The target is a DUF1149 family protein from Holzapfeliella floricola.

Target sequence: MQFKKNKVVVNSFHYDLVKPESKVKNDLNVTMNRMNITHSNGELDKGEEGHYFEMKVPFEIVPQDSGIKATGQVSQLIQTIDYYGEANELDGGSLEEMTRPLIEKIEELVYAITEVTLDEPVRLTFRPNR

Starting binder: DEALKEFEKELEEIEELTEEQKEKLKKQFKEQLEEFKKSGKKPNSVTLSNLGEFPSGGKDKTLLQLPFFLKDKDGKIFFHLLSWWVEVSREKKQ

Predicted structure:
């Protein structure tokens, strides 16, 4: 399935120091809502190529033995191409593909901030279980 | 009710899980769903490393169950689970 993807939005990002022995957290979820898009001239986009969806990923991550906590939310507006169903009708492969840019942004943020703040940067890698 | 049924169906598709692990995940999800009904707080992901040992290729690698909350045009929420691996690595600066 093909998608038109807008830039990933970092809605919020919070960085805290925590005790290195803090409990590991990988608390993430994905919400996906169908969206109506209004152009700057006030006209509603008719979605002739496909539906628009907003995907949101709130996260709270405490990597093992890292001493840091990263919390926040990333989101992305996606237009499906030649798909006119609802979010719940997408198969798992499509959901995984649509989610990847959001996950990669989280990985980027954690690495970028820990590269500045720690002697050993934290690199998170999320991979689909295949 | 619909969300729980869909979650149970997704669990049956995950062959890497034992029946004990499936029951623990069902319990955790049910508890999170009750919190959602009371407060509107959406469930977070469930990490399987806390439920038992999986062969993972290393101690810094865990299996993550990532929940998806998918709304249809009427606002009804459908649930989907995808399994992800999360790996943590550390590098010294060059």
């Amino acid at each position: 399935m093909q998608f038109k993807k807008n830039k990933v939005v970092v809605n919020s990002f919070h960085y805290d120091l925590v005790k290195p022995e803090s409990k590991v957290k990988n608390d993430l979820n994905v919400t996906m809502n169908r969206m109506n898009i209004t152009h700057s001239n006030g006209e509603l986009d008719k979605g002739e190529e496909g539906h628009y969806f907003e995907m949101k990923v709130p996260f709270e991550i405490v990597p093992q033995d890292s001493g840091i906590k990263a919390t926040g939310q990333v989101s992305q507006l996606i237009q499906t191409i030649d798909y006119y169903g609802e979010a719940n009708e997408l198969d798992g492969g499509s959901l995984e593909e649509m989610t990847r840019p959001l996950i990669e942004k989280i990985e980027e943020l954690v690495y970028a901030i820990t590269e500045v703040t720690l002697d050993e940067p934290v690199r998170l890698t999320f991979r689909p279980n295949r | 009710d619909e969300a729980l049924k869909e979650f149970e169906k997704e669990l049956e598709e995950i062959e890497e899980l034992t029946e004990e692990q499936k029951e623990k995940l069902k319990k955790q999800f049910k508890e999170q769903l009750e919190e959602f009904k009371k407060s509107g707080k959406k469930p977070n992901s469930v990490t399987l490393s806390n439920l038992g040992e999986f062969p993972s290729g290393g101690k810094d690698k865990t299996l993550l169950q990532l929940p998806f909350f998918l709304k249809d045009k009427d606002g009804k929420i459908f649930f989907h689970l995808l399994s992800w691996w999360v790996e943590v690595s550390r590098e010294k600066k060059q």

All structures and effects on binding described here are computed by a structure prediction model, not measured in a lab.

What does K42R, a swap in a binder loop, do to the starting design?

Prediction: Affinity is expected to stay about the same. Lys42 only grazes the target's Thr31, while arginine rests against it, with no evident benefit. The starting design remains the template, the best so far and the base for the next round.

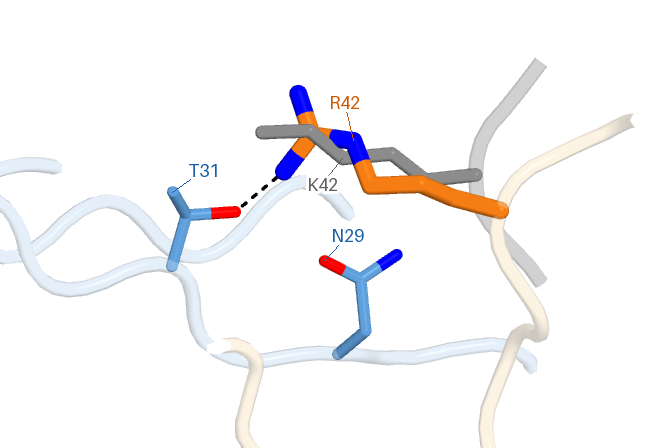
K42R near the target's Asn29 and Thr31, with the old side chain gray, the new one orange and target residues blue. In every panel, a dashed line is a polar contact in that particular model; the text follows the consensus of the predictions, so the two can differ.

How about V88Q, in the binder's third strand?

Prediction: The calculation has no real preference. Val88 touches the target's Pro63. The longer glutamine also reaches Gln64, Val122 and Leu124 and hydrogen bonds to the Gln64 backbone. Partly burying a polar group may offset those gains, and valine stays.

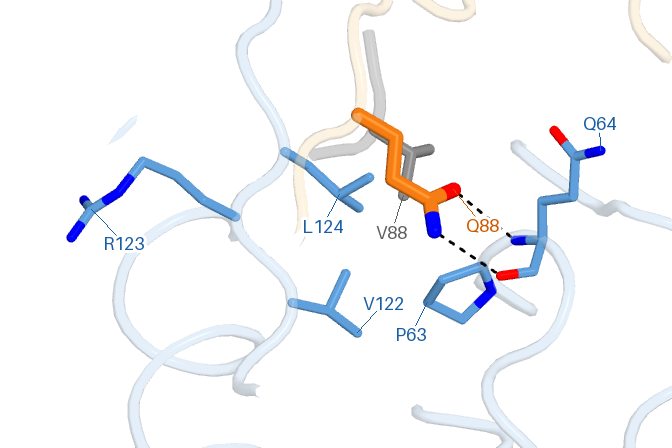
V88Q with the target's Pro63, Gln64, Val122, Arg123 and Leu124.

What happens with L70E, in the second strand?

Prediction: This swap is expected to enhance affinity greatly, and it enters the template. Leu70 sat against the target's Met32, Ala87, Asn88 and Leu95, whereas glutamate only brushes Asn88 and Leu90.

The pose shifts as well. The binder's Pro67 and Phe68 leave the target's Val30, Lys41 meets the target's Asn88, and Pro43 forms a backbone hydrogen bond with its Ala87. A charge is poorly suited to leucine's greasy site, so the gain probably comes from tipping the binder into another arrangement.

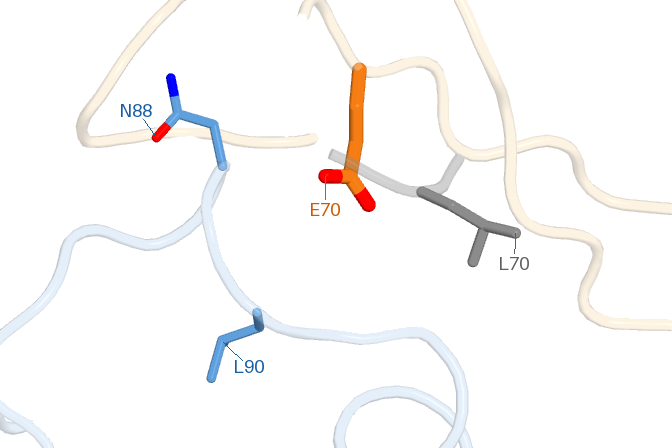
L70E beside the target's Asn88 and Leu90, with the old binder laid onto the new pose.

How do K42A, P43S, E53D and L64P fare together?

Prediction: They are strongly disfavored by the calculation, which finds no reliable pose. In the template, Pro43 touches the target's Glu86, Glu53 hydrogen bonds to its backbone at Asn26 and Asp27, and Leu64 lies against its Leu28 and Phe126. Proline at 64 could disrupt the second strand, but no swap can be singled out.

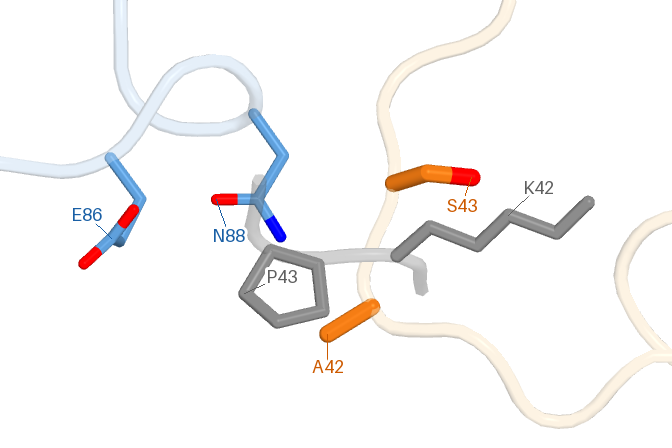
P43S and K42A laid onto the template's pose, near the target's Glu86 and Asn88.

What about L63F, in the second strand?

Prediction: It is expected to hurt badly. Both side chains touch the target's Asn129, but the binder loses hydrogen bonds from Asn50 to the target's Asp27 and from Ser83 to Asn129. The bulkier ring may nudge the strands out of place.

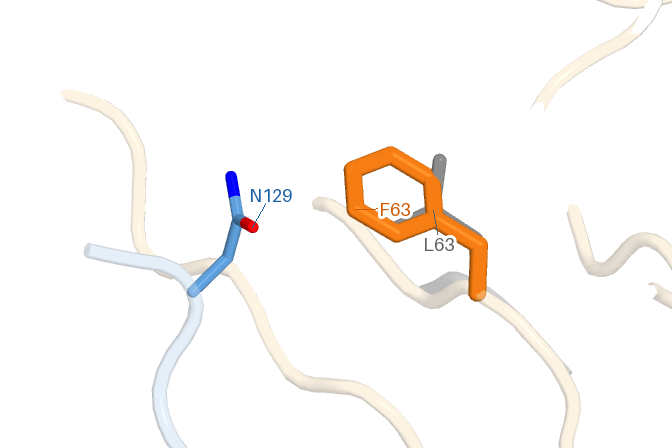
L63F next to the target's Asn129.

Where do K41R, N50E, E53V and L63V lead?

Prediction: A large drop in affinity is expected, and the binder's placement becomes uncertain. Asn50 had hydrogen bonded to the target's Asp27, which glutamate could repel. Valine at 53 also lacks a polar tip to offer the target's backbone. Either might matter, as might the other two swaps.

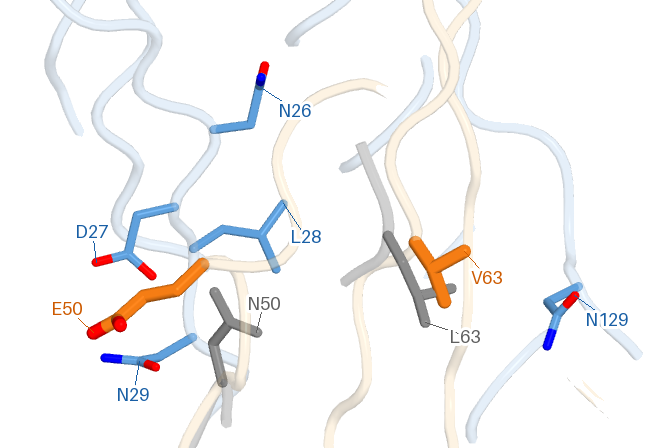
N50E and L63V laid onto the template's pose, with the target's Asn26 through Asn29 and Asn129.

What is the effect of L82F, in the third strand?

Prediction: The calculation strongly disfavors it. Leu82 nestles against Leu95, Glu96 and Thr99 on a target helix. Phenylalanine touches Gly92 instead, and the binder's Ser45 and Asn50 lose hydrogen bonds to the target. The rigid ring seems to fit this spot poorly.

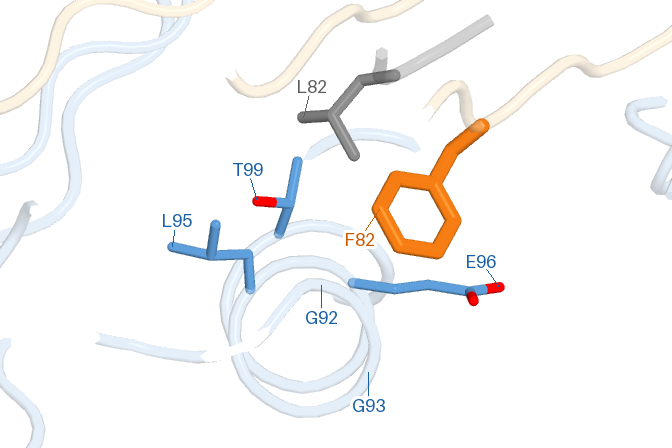
L82F with the target's Gly92, Leu95, Glu96 and Thr99.

What comes of combining P43L, L81Q, W84V and K92N?

Prediction: The set is expected to reduce affinity sharply, and no convincing complex emerges. Trp84 had covered the target's Thr99, Ile103, Phe126, Arg127 and Pro128, a surface valine is too small to span. That is a plausible cause, though this round does not isolate it.

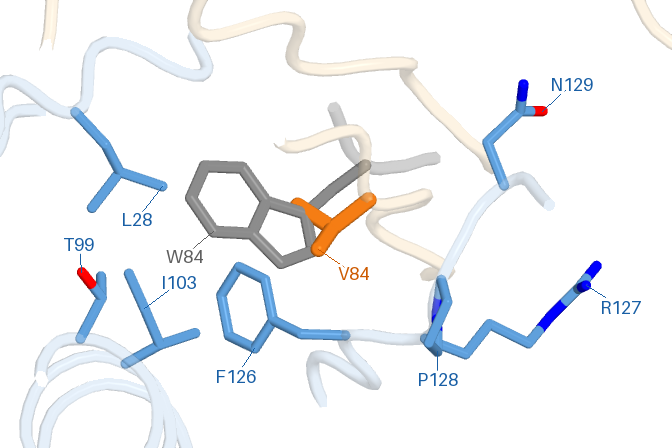
W84V among the target's Thr99, Ile103, Phe126, Arg127 and Pro128.

How does S49L, in the first strand, turn out?

Prediction: It is expected to hurt severely, leaving no dependable pose. Ser49 makes only glancing contact with the target's Asn29, which does little to explain the result. Leucine may crowd the site or disturb the binder's fold.

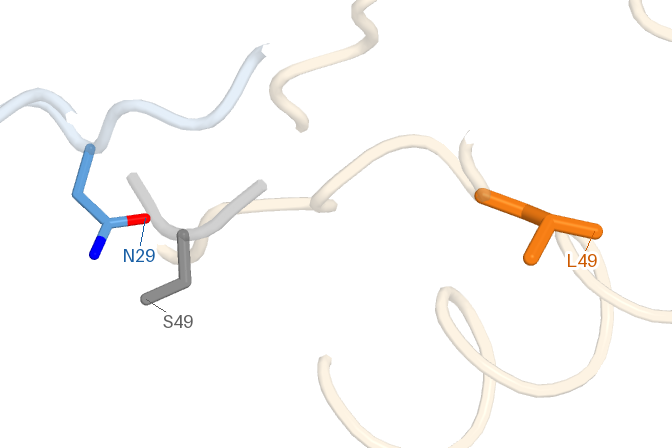
S49L laid onto the template's pose, beside the target's Asn29.

What does K93N do at the binder's tail?

Prediction: Expected affinity falls steeply. Lys93 hydrogen bonds to the target's backbone at Glu115 and Leu118 and leans on Pro121. Asparagine merely skims Asp119. Lysine's reach and positive charge probably suit this acidic stretch of the target.

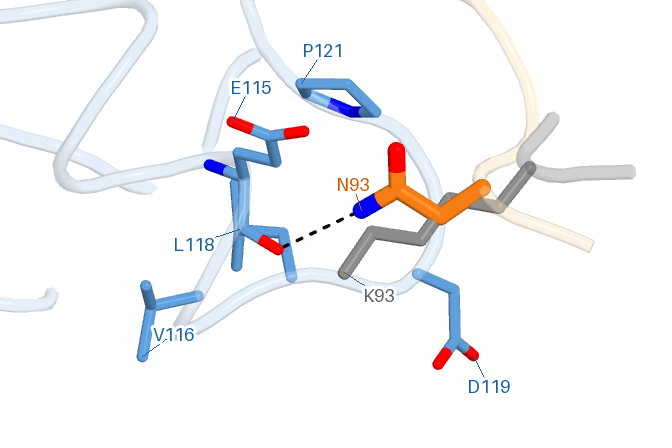
K93N with the target's Glu115, Leu118, Asp119 and Pro121.

How does the binder respond to I14L, L66Y, E87K and R90V?

Prediction: The combination is heavily disfavored by the calculation, with no trustworthy pose. Glu87 had formed a salt bridge with the target's Arg127, which lysine would tend to repel. Valine cannot reproduce Arg90's side-chain hydrogen bonds, and tyrosine adds bulk where Leu66 met the target's Leu28 and Val30. Their separate effects are unknown.

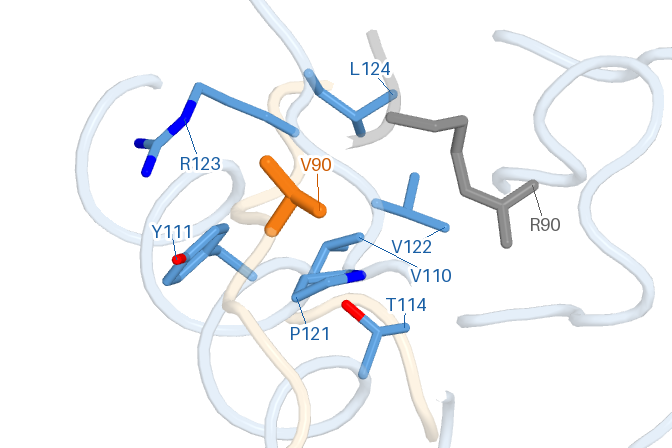
R90V laid onto the template's pose, near the target's Tyr111, Pro121, Val122 and Arg123.

And E53D, F68L, S83Q and K93H?

Prediction: These are expected to reduce affinity greatly, and the model cannot place the binder with assurance. Ser83 had hydrogen bonded to the target's Asn129, and Phe68 had touched its Asn88 and Leu95. Histidine, like asparagine, lacks the reach of Lys93, though the loss may have several sources.

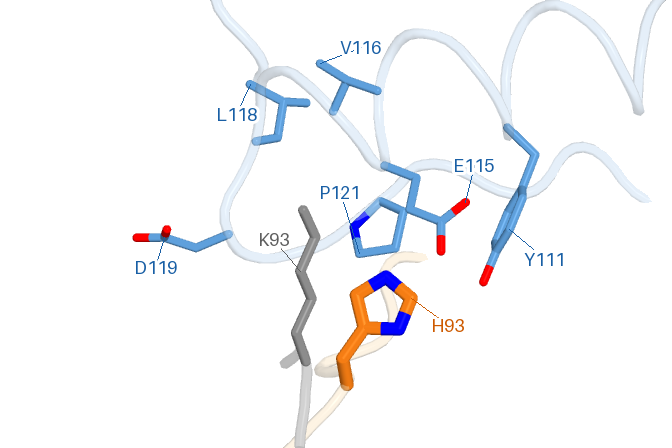
K93H with the target's Glu115, Leu118, Asp119 and Pro121.

What follows from K59F, L64F, F68L and E70Y?

Prediction: Together they are expected to hurt. Phe64 and Leu68 keep their predecessors' target partners, while Phe59 and Tyr70 hardly engage. Elsewhere, the binder's Asn50 loses its hydrogen bond to the target's Asp27. The new rings seem to add little, but the contacts point to no single cause.

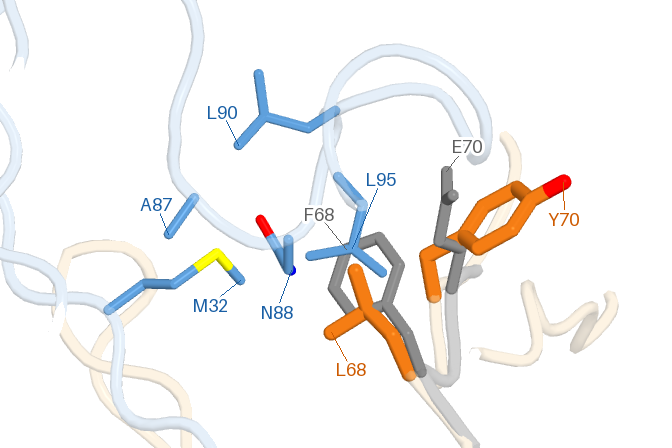
F68L and E70Y near the target's Met32, Asn88, Leu90 and Leu95.

What do K41Q, E53R, L66A and L81Y produce?

Prediction: The calculation disfavors them by a wide margin and gives no credible pose. Arginine at 53 puts a positive charge near the target's Lys25, and alanine removes most of the side chain that Leu66 laid on the target's Leu28 and Val30. Both are suspects, neither tested alone.

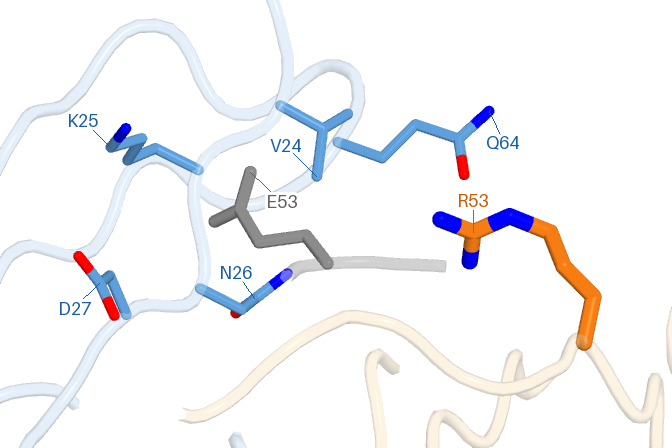
E53R laid onto the template's pose, with the target's Val24 through Asp27 and Gln64.

What about R90N, in the third strand?

Prediction: A large loss of affinity is expected. Arg90 hydrogen bonds to the target's backbone at Asp65 and Glu120 and rests on Val122. Asparagine scarcely reaches Glu120 and Pro121, and the binder's Leu64 and Leu66 lose contacts too. Arginine's long, charged side chain likely anchors this end.

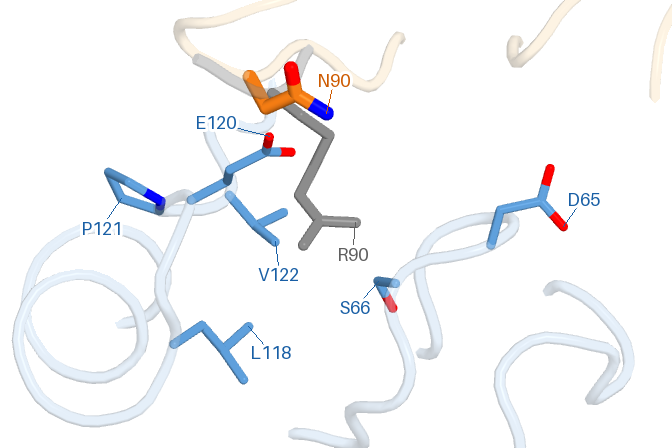
R90N with the target's Asp65, Glu120, Pro121 and Val122.

How do E53Q, P67V, L82I and S89E work out?

Prediction: This set is expected to enhance affinity, and all four swaps join the template. Gln53 keeps a hydrogen bond to the target's Asn26 backbone and adds bonds to that residue's side chain and the Val24 backbone. Unlike glutamate, its amide can donate hydrogen bonds as well as accept them.

Val67, like the proline before it, makes no lasting target contact, though valine generally suits a strand better. Ile82 retains only the target's Glu96, and Glu89 keeps the backbone bond to its Arg123. The binder's Val46 and Thr47 gain contacts, while Lys41 and Pro43 give up earlier ones. The credit belongs to the group.

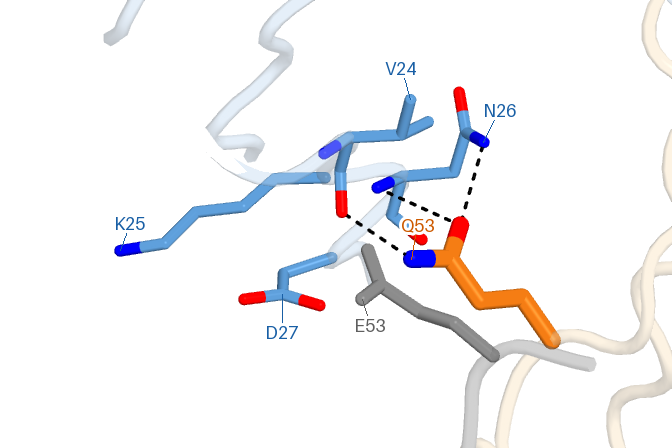
E53Q with the target's Val24, Lys25, Asn26 and Asp27.

The best design overall carries E53Q, P67V, L70E, L82I and S89E. The calculation favors it strongly over the start and models its interface with confidence.

Final binder: DEALKEFEKELEEIEELTEEQKEKLKKQFKEQLEEFKKSGKKPNSVTLSNLGQFPSGGKDKTLLQLVFFEKDKDGKIFFHLISWWVEVEREKKQ

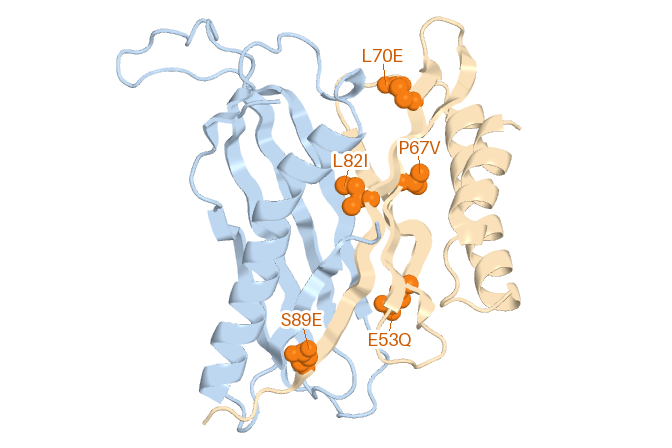
The final complex, with the target pale blue, the binder pale orange and side chains that differ from the start as orange spheres.

For this target, the predictions favor a binder that pairs backbone to backbone with two of its strands. The binder's Val46 and Leu48 pair with the target's Met32 and Val30, and its third strand runs along the target from Arg123 to Asn129. Nonpolar side chains fill the space between: Val46 takes the patch Leu70 originally occupied, Leu64 and Leu66 cover the target's Leu28, and the broad ring of Trp84 lies on its Ile103 and Phe126.

Around that core, the favored binder has amides at 50 and 53 to bond with the target's backbone, Glu70 beside the target's Asn88, and Glu87 and Glu91 opposite its Arg127 and Arg123. Long, positive side chains are preferred at 90 and 93, although Lys93 shows no steady contact in the final model. The predictions argue against shortening those two, or putting leucine at 49 or phenylalanine at 63 or 82, and extra contacts at 42 or 88 bring no expected gain.